Researcher: The target is bacterial gluconokinase, with this sequence: MIIIIMGVSGCGKTTLGEKTAEGLGVEYFEADSFHPEANIQKMSSGIPLNDDDRWPWLHLIRDKVGEYQSKDKSAVFSCSALKESYRQFLGQGLSEPIEWVYLQGHFEVIEKRMSNRKGHYFKVDMLRSQFADLEEPEYGLTLNIEDPLEEKIQILLDTFKDKI

The starting minibinder is: NLRERIREALEFMSIDAQDAIDETPEEFLEAMEFGYELYEQGKSEEEVGEELARRYPSLYNRFRRNMPFFLRFFLARNGKSHLLNQ

The two are predicted to dock like this:
Amino acid sequence: MIIIIMGVSGCGKTTLGEKTAEGLGVEYFEADSFHPEANIQKMSSGIPLNDDDRWPWLHLIRDKVGEYQSKDKSAVFSCSALKESYRQFLGQGLSEPIEWVYLQGHFEVIEKRMSNRKGHYFKVDMLRSQFADLEEPEYGLTLNIEDPLEEKIQILLDTFKDKI
Amino acid sequence: NLRERIREALEFMSIDAQDAIDETPEEFLEAMEFGYELYEQGKSEEEVGEELARRYPSLYNRFRRNMPFFLRFFLARNGKSHLLNQ
């Protein structure tokens, strides 16, 4: 079973994903860790990625998803996966569908959470761009970012523990 | 100075990853210093990953690919990507 936690930057995907994977006894994958070297070079130089940069990255994630499913293994991924086309691509060719989890929140809530970090104004512009890209899924499980972390973890454990 | 450069590079990771790292910030920095120094000693990426898992098992179990990913990012940012091909 493959669970993917999606949402905009700053929604809490990594912490929720890690703690959910721990509670389920499965592996956790951060999607950013799949970037090919060309993307790492652009990112380390401060150059924004475009869609052409994202497709090789999404392909590497889909390869890992397919590997785990073919071995009857479960995992939790965190991935922004903001566009429907990205989500359809990640699920392509799978024998079982991806279990999508959407961390939903208002821009203002996430902006406030960022207020104490260096480069706040730059990060807010990036957040606006992500909300502009976001195509909210009409499927899967939706959780609110303002709910306590422990409650969100428990919902995911209760939903998935008997299916792994 | 190395620790300061690593700390600065962490600010370029995703906000979600930074929030997770902030739960154990000094141990994460120490582990990244250790991994970097192994690269400087001529270790391969596989060897660095094995040593991180051995020396920092709790961090490695939690962060998995993010630890080697950060090191690749840090090496690139400092013009040292050639150390990945050892």
């Amino acid at each position: 079973m493959i669970i993917i936690i999606m949402g905009v930057s700053g929604c809490g995907k990594t912490t929720l994903g890690e703690k959910t994977a721990e509670g389920l006894g499965v592996e956790y994958f951060e999607a950013d860790s799949f970037h090919p070297e060309a993307n790492i070079q652009k990112m380390s130089s401060g150059i924004p990625l475009n869609d052409d940069d994202r497709w090789p990255w999404l392909h590497l994630i889909r390869d890992k998803v397919g590997e785990y499913q073919s071995k009857d293994k479960s995992a939790v991924f965190s991935c922004s996966a903001l566009k429907e086309s990205y989500r359809q691509f990640l699920g392509q060719g799978l024998s079982e569908p991806i279990e999508w989890v959407y961390l939903q929140g208002h821009f203002e809530v996430i902006e406030k959470r960022m207020s104490n970090r260096k480069g706040h104004y730059f990060k807010v512009d990036m957040l606006r761009s992500q909300f502009a890209d976001l195509e909210e899924p009409e499927y899967g499980l939706t959780l609110n970012i303002e709910d306590p972390l422990e409650e969100k973890i428990q919902i995911l454990l209760d939903t998935f523990k008997d299916k792994i | 100075n190395l620790r300061e450069r690593i700390r600065e590079a962490l600010e370029f990771m995703s906000i979600d990853a930074q929030d997770a790292i902030d739960e154990t910030p000094e141990e994460f920095l120490e582990a990244m210093e250790f991994g970097y120094e192994l690269y400087e000693q001529g270790k391969s990426e596989e060897e660095v990953g094995e040593e991180l898992a051995r020396r920092y098992p709790s961090l490695y179990n939690r962060f998995r690919r993010n630890m080697p990913f950060f090191l690749r990012f840090f090496l690139a940012r400092n013009g040292k990507s050639h150390l990945l091909n050892q």

Modeller: Every structure and effect discussed here comes from a computed prediction of the complex, not from a measurement.

Researcher: The binder's Ile15 rests against target Gly10, Met114 and Lys123. Would I15S be a gain or a loss for binding?

Modeller: A large predicted loss. The candidate has no reliable placement on the target. Serine is small and polar, so it probably cannot replace isoleucine's hydrophobic packing.

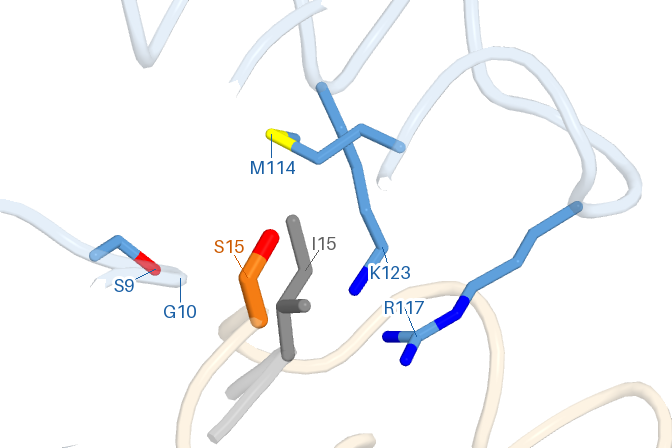
I15S near target Gly10, Met114 and Lys123, with the old side chain gray, the new one orange and target residues blue. These views use one predicted model apiece and draw its polar contacts as dashes; the discussion ignores those that don't recur across predictions.

Researcher: Binder Gln18 hydrogen-bonds to target Arg117, and binder Glu23 forms a salt bridge with target Lys19. Is Q18Y/E23Y likely to make the binder stickier?

Modeller: No, it is predicted to be far less sticky, and its position is again uncertain. Bulky rings may suit these basic partners poorly, but either substitution could be responsible.

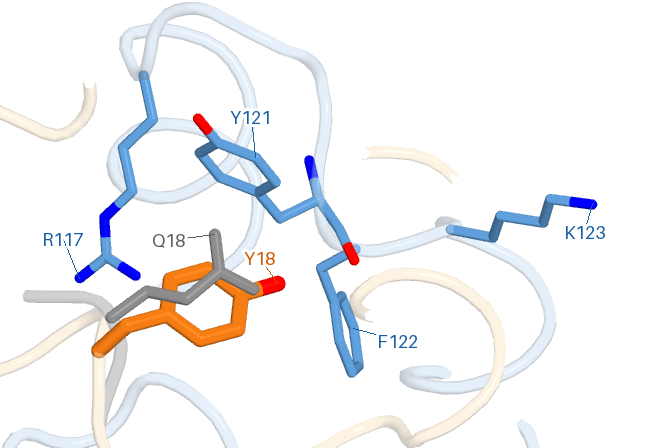
Q18Y with target Arg117, Tyr121, Phe122 and Lys123.

Researcher: Asn66, in the binder's sixth helix, lies against target Glu30. How does N66M rank against the running best?

Modeller: The variant appears stronger in the prediction and becomes the running best. Met66 still meets target Glu30, while binder Glu11 trades contact with target Lys118 for a salt bridge to target Lys123. Methionine's flexible, nonpolar chain may cover the glutamate's carbon stem better than a short amide does.

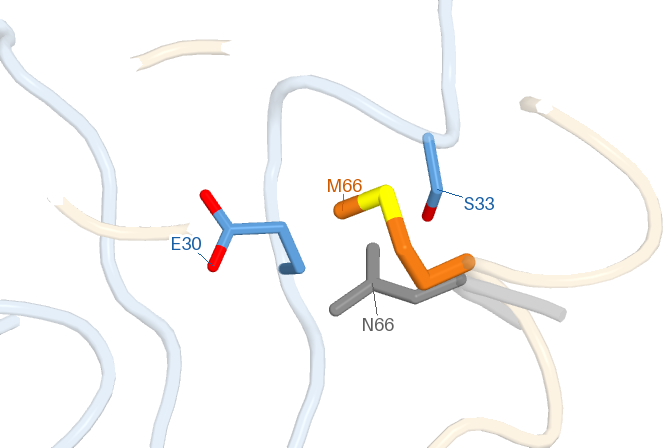
N66M with target Glu30 and Ser33.

Researcher: Binder Ser14, in a loop, only grazes target Asp32, while its neighbour Ile15 contacts target Gly10, Met114 and Lys123. Is S14E/I15L a gain or a loss?

Modeller: A predicted loss, and the binder shifts position. Leu15 abandons the old partners for target Asp32 and a backbone hydrogen bond to target Ser9. Glu14 makes only glancing contacts, including target Asp32. Leucine's different branching or repulsion between the acids could be the cause.

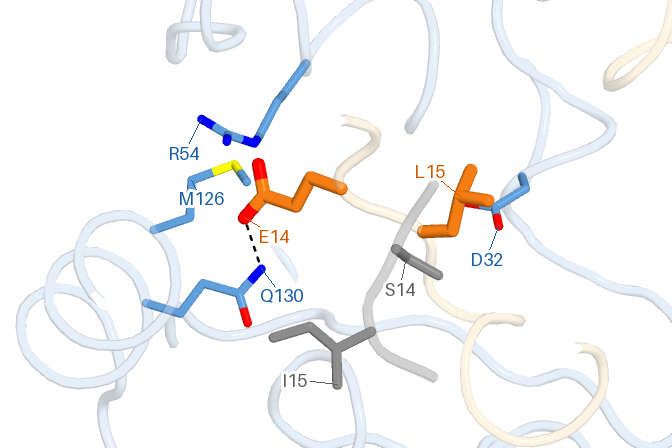
S14E/I15L with target Asp32, Arg54, Met126 and Gln130, the old binder overlaid on the new pose.

Researcher: Binder Glu11 pairs with target Lys123, which binder Ile15 also touches, along with target Gly10 and Met114. Is E11L/I15D likely to be stickier?

Modeller: No, likely less sticky. Leu11 lies against target Lys118. Asp15 takes over the salt bridge to target Lys123 and keeps touching target Met114, but loses target Gly10. Relocating the charge may not compensate for the missing isoleucine, though the two effects cannot be separated here.

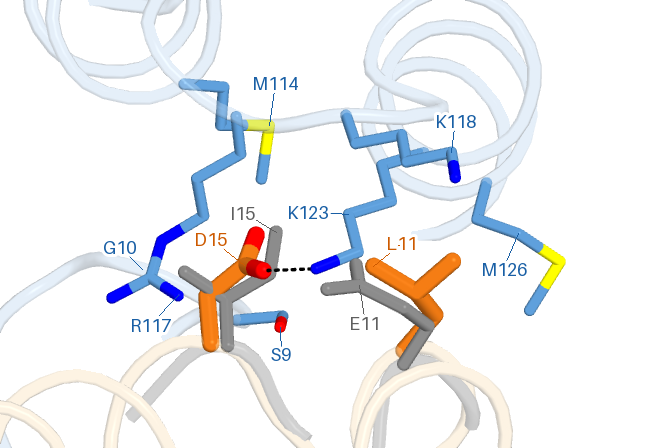
E11L/I15D with target Gly10, Met114, Lys118 and Lys123.

Researcher: Ala17, in the binder's second helix, hardly reaches target Thr14. Which binds more strongly, A17I or the running best?

Modeller: The variant is predicted to, so A17I is carried forward. Ile17 reaches target Glu30 and Asp32. Binder Ile15 also gains contact with target Arg117, and binder Met66 with target Ser33. The larger side chain probably fills space that alanine leaves empty.

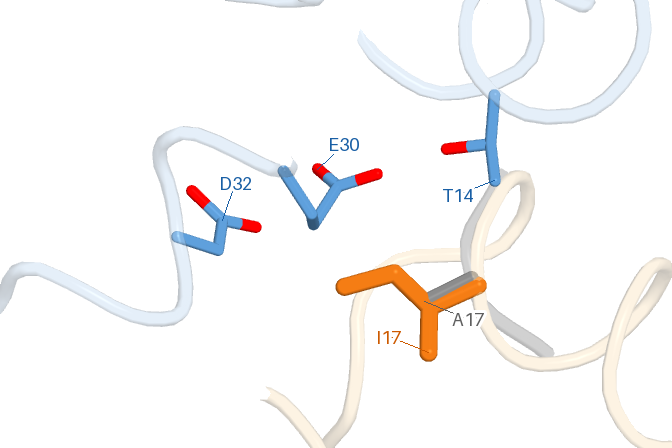
A17I with target Thr14, Glu30 and Asp32.

Researcher: Binder Glu11 makes a salt bridge and a backbone hydrogen bond with target Lys123. Binder Phe69 covers target Asp32, Ser33, His35, Ile40 and Met43. Would E11L/F69M be a gain or a loss?

Modeller: A large computed loss. Leu11 merely brushes target Gly119 and Tyr121, and Met69 retains only target Ser33. A thin chain probably cannot cover the patch as a ring does, but the lost salt bridge may matter too.

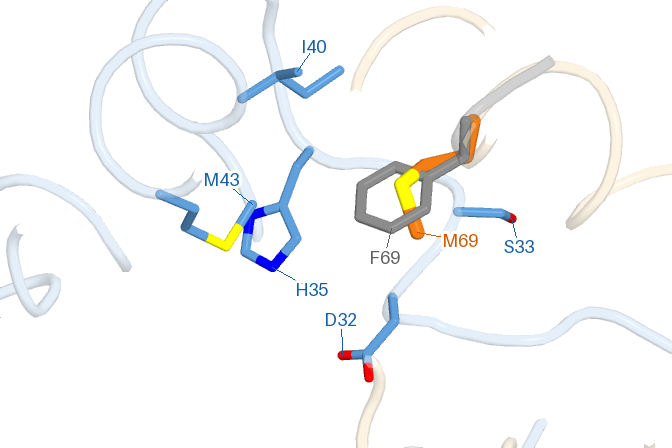
E11L/F69M at binder position 69, with target Asp32, Ser33, His35, Ile40 and Met43.

Researcher: Binder Asp16 hydrogen-bonds to the target backbone from Gly10 to Lys13 and pairs with that lysine's charge. Binder Ser14 skims target Ser9 and Asp32. Is S14H/D16Q likely to be stickier?

Modeller: No, likely far less sticky, with no dependable placement. Glutamine is longer and neutral, so it may fit poorly in a loop offering backbone NH groups and a positive charge. The bulkier His14 could also contribute.

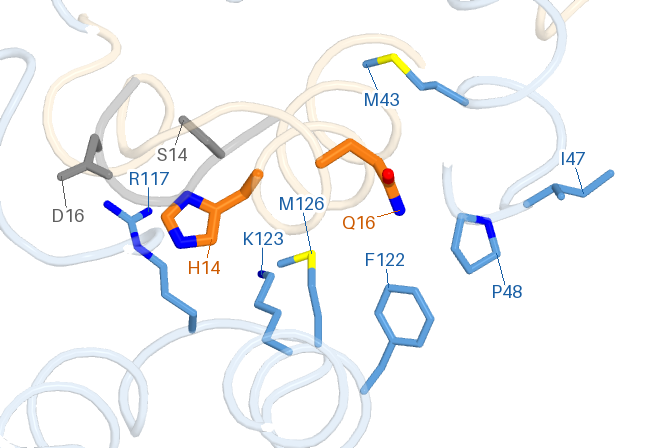
S14H/D16Q overlaid on the earlier design's pose, with target Met43, Arg117, Phe122 and Lys123.

Researcher: Binder Ile15 now sits against target Gly10, Met114, Arg117 and Lys123. How does I15D alone rank against the running best?

Modeller: The running best is predicted to bind more strongly. Asp15 keeps only target Met114 and forms no salt bridge, despite the basic residues nearby. Together with the serine and leucine candidates, this suggests that the site favors both isoleucine's hydrophobicity and its shape.

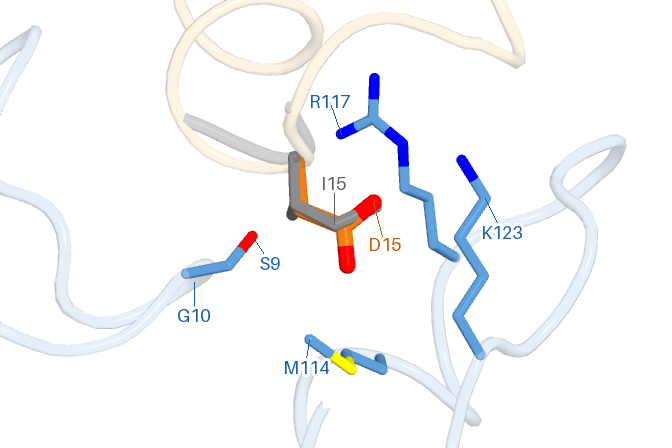
I15D with target Gly10, Met114, Arg117 and Lys123.

Researcher: Binder Phe73 leans on target Met43 and Ser44, and binder Leu84 is just within reach of target Glu37. Is F73V/L84I a gain or a loss?

Modeller: A predicted loss. Val73 only grazes target Ile40 and Ser44, and Ile84 has no consistent partner. Elsewhere, binder Glu11 swaps target Lys123 for His120. Valine may be too short to reach the target helix, although neither substitution is isolated.

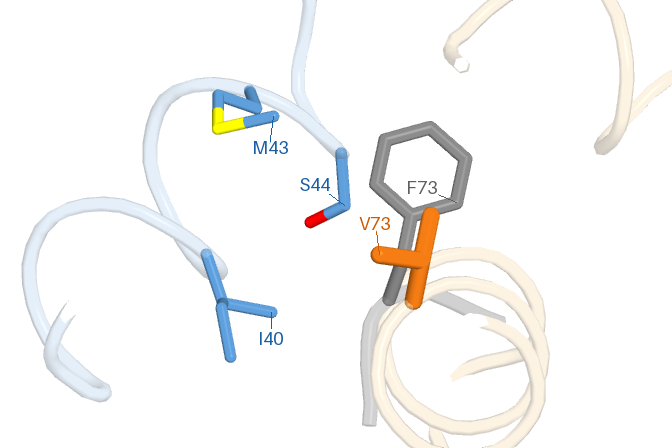
F73V/L84I at binder position 73, with target Ile40, Met43 and Ser44.

Researcher: Arg62, in the binder's fifth helix, forms a salt bridge with target Glu18. Is R62S likely to be stickier?

Modeller: No, likely less sticky. Ser62 scarcely reaches target Glu18, and a salt bridge appearing between binder Glu23 and target Lys19 does not compensate. The site seems to need arginine's length and positive charge.

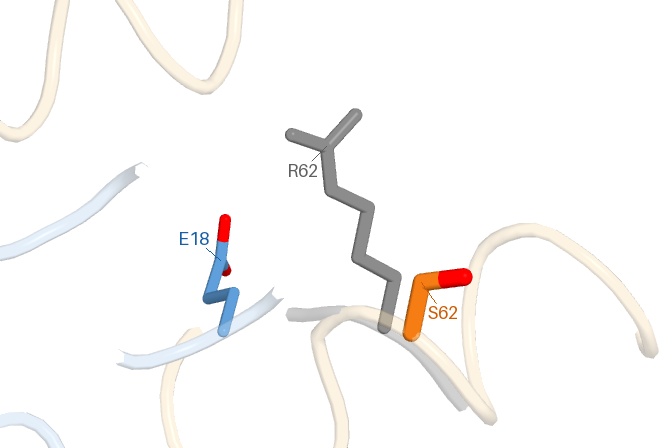
R62S with target Glu18.

Researcher: Binder Asp16 holds the target's Gly10 to Lys13 loop, and binder Arg77 touches target Ser44 and hydrogen-bonds to its backbone. How does D16E/R77K rank against the running best?

Modeller: The running best is far stronger in the prediction. Glu16 keeps the salt bridge to target Lys13 and most of the backbone bonding, but not the bond to target Gly10. Lys77 loses its hydrogen bond and barely meets target Ser44. Both substitutions preserve charge, so geometry is the likelier problem, at either site or both.

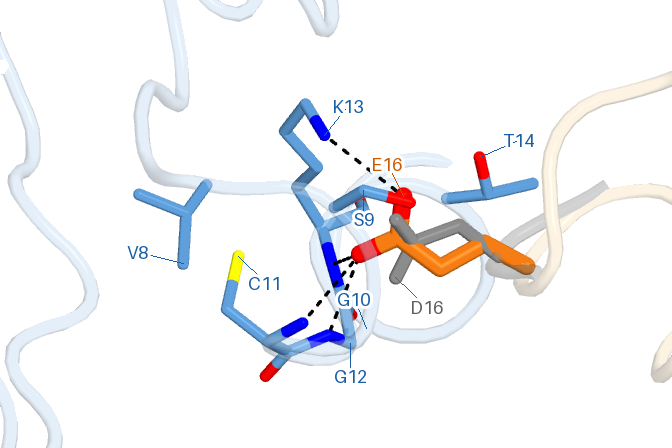
D16E/R77K at binder position 16, with target Gly10, Cys11, Gly12, Lys13 and Thr14.

Researcher: Binder Arg65 lies on target Phe29 and Phe34, near the like charge of target Lys64. Binder Phe69 spans target Asp32, Ser33, His35, Ile40 and Met43. Would R65K/F69Y be a gain or a loss?

Modeller: Neither, by the prediction, so the running best stays. Lys65 keeps target Phe29 and forms a salt bridge with target Glu27. Tyr69 retains target Asp32, Ser33 and Ile40. Preserving the positive charge and the ring may be enough, though opposing effects could be cancelling.

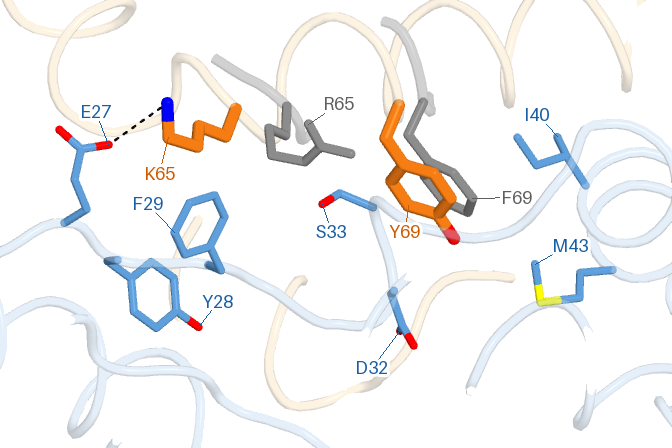
R65K/F69Y with target Glu27, Phe29, Asp32, Ser33 and Ile40.

Researcher: Asp22, in the binder's second helix, pairs with target Arg117. Is D22P likely to be stickier?

Modeller: No, likely much less sticky. Pro22 has no lasting target contact, and binder Ile15 and Asp16 lose some packing too. Proline lacks the backbone NH that a helix uses for hydrogen bonding, so it may distort the segment carrying those residues.

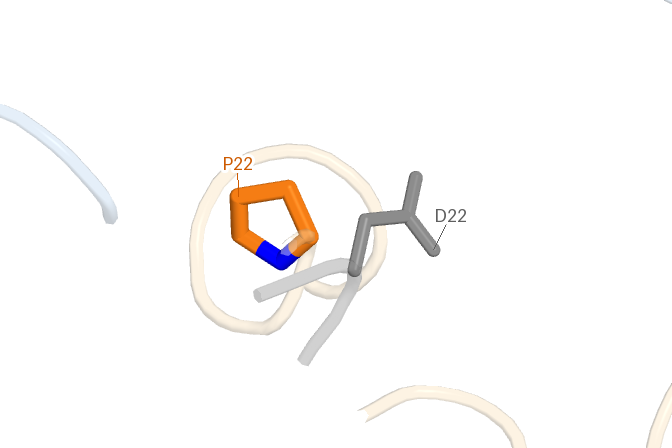
D22P, with the old binder overlaid on the new pose and no target residue close enough to draw.

Researcher: Binder Asp16 bonds to the backbone of target Gly10 through Lys13 and to the lysine's side chain. How does D16E alone rank against the running best?

Modeller: The running best is predicted to bind far more strongly, so this substitution does damage without R77K. Glu16 keeps the salt bridge and most backbone bonds, but binder Ile15 loses target Gly10 and binder Ile17 loses target Asp32. The extra methylene probably pushes these neighbours out of place.

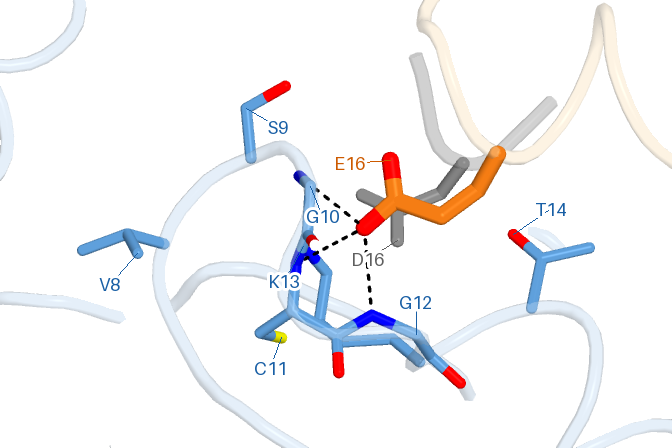
D16E with target Gly10, Cys11, Gly12, Lys13 and Thr14.

Researcher: Binder Phe12 has no regular target contact, while binder Phe73 rests on target Met43 and Ser44. Is F12L/F73L a gain or a loss?

Modeller: A predicted gain, and both substitutions join the running best. Leu12 reaches target Ser44, and Leu73 adds target Ile40 to the old partners. Leucine may fit this helix better than a rigid ring or a short valine, though neither substitution can take sole credit. Binder Glu11 moves to target His120 and Tyr121, but a similar move accompanies F73V/L84I, so it is a doubtful explanation.

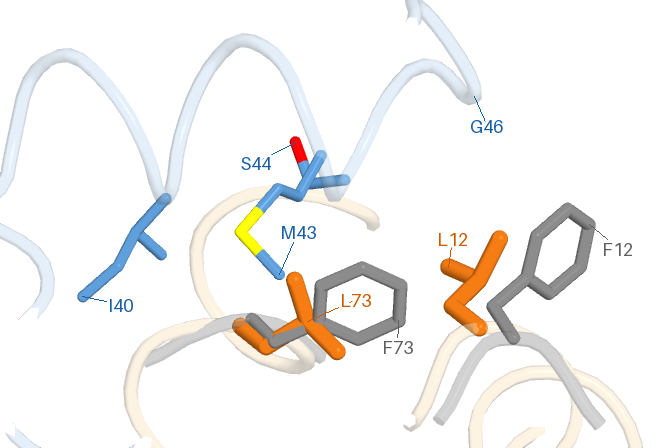
F12L/F73L with target Ile40, Met43, Ser44 and Gly46.

Researcher: Pro25, in the binder's third helix, has no consistent contact with the target. Is P25K likely to be stickier?

Modeller: No, likely about unchanged, and it is not kept. Lys25 finds no steady partner either. Binder Glu11 loses its bonds to target His120 and Tyr121, while binder Asp22 regains target Arg117, suggesting that these polar contacts can be exchanged at little cost.

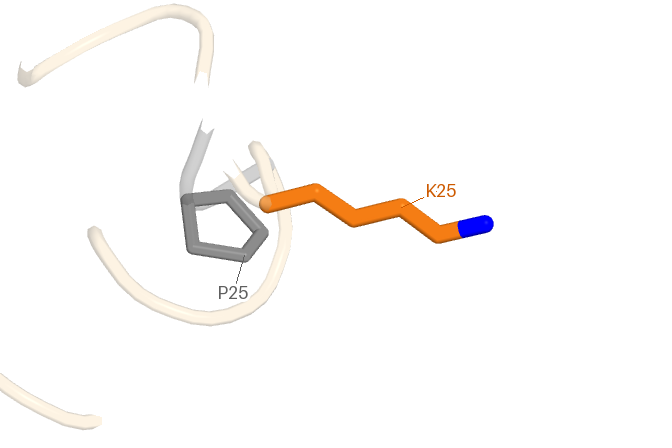
P25K, with no target residue close enough to draw.

Researcher: Which design is best overall?

Modeller: The one carrying F12L/A17I/N66M/F73L, which has a confidently modelled interface and is predicted to bind far better than the start. Its sequence is: NLRERIREALELMSIDIQDAIDETPEEFLEAMEFGYELYEQGKSEEEVGEELARRYPSLYNRFRRMMPFFLRLFLARNGKSHLLNQ

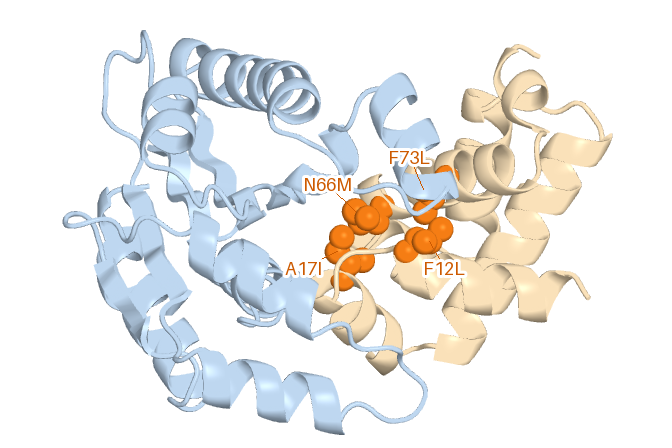
The whole final complex, with the target pale blue, the binder pale orange and side chains that differ from the start as orange spheres.

Researcher: What does this target want from a binder?

Modeller: The predictions favor a short acid, Asp16, set into the target's Gly10 to Lys13 loop. Flanking it, they favor binder Ile15 against target Gly10, Met114 and Arg117, and binder Ile17 against target Glu30 and Asp32.

Along the binder's sixth helix, they favor Met66 over target Glu30 and Ser33, and an aromatic ring at position 69. Binder Leu73, together with Leu12, suits the target surface around Ile40, Met43 and Ser44, though the evidence for these leucines and the ring comes from paired substitutions. Binder Arg62 supplies a long, positive partner for target Glu18.

They disfavor lengthening binder Asp16 even with its charge intact, making position 15 polar, shortening position 62 to serine, and putting proline at position 22 in the second helix.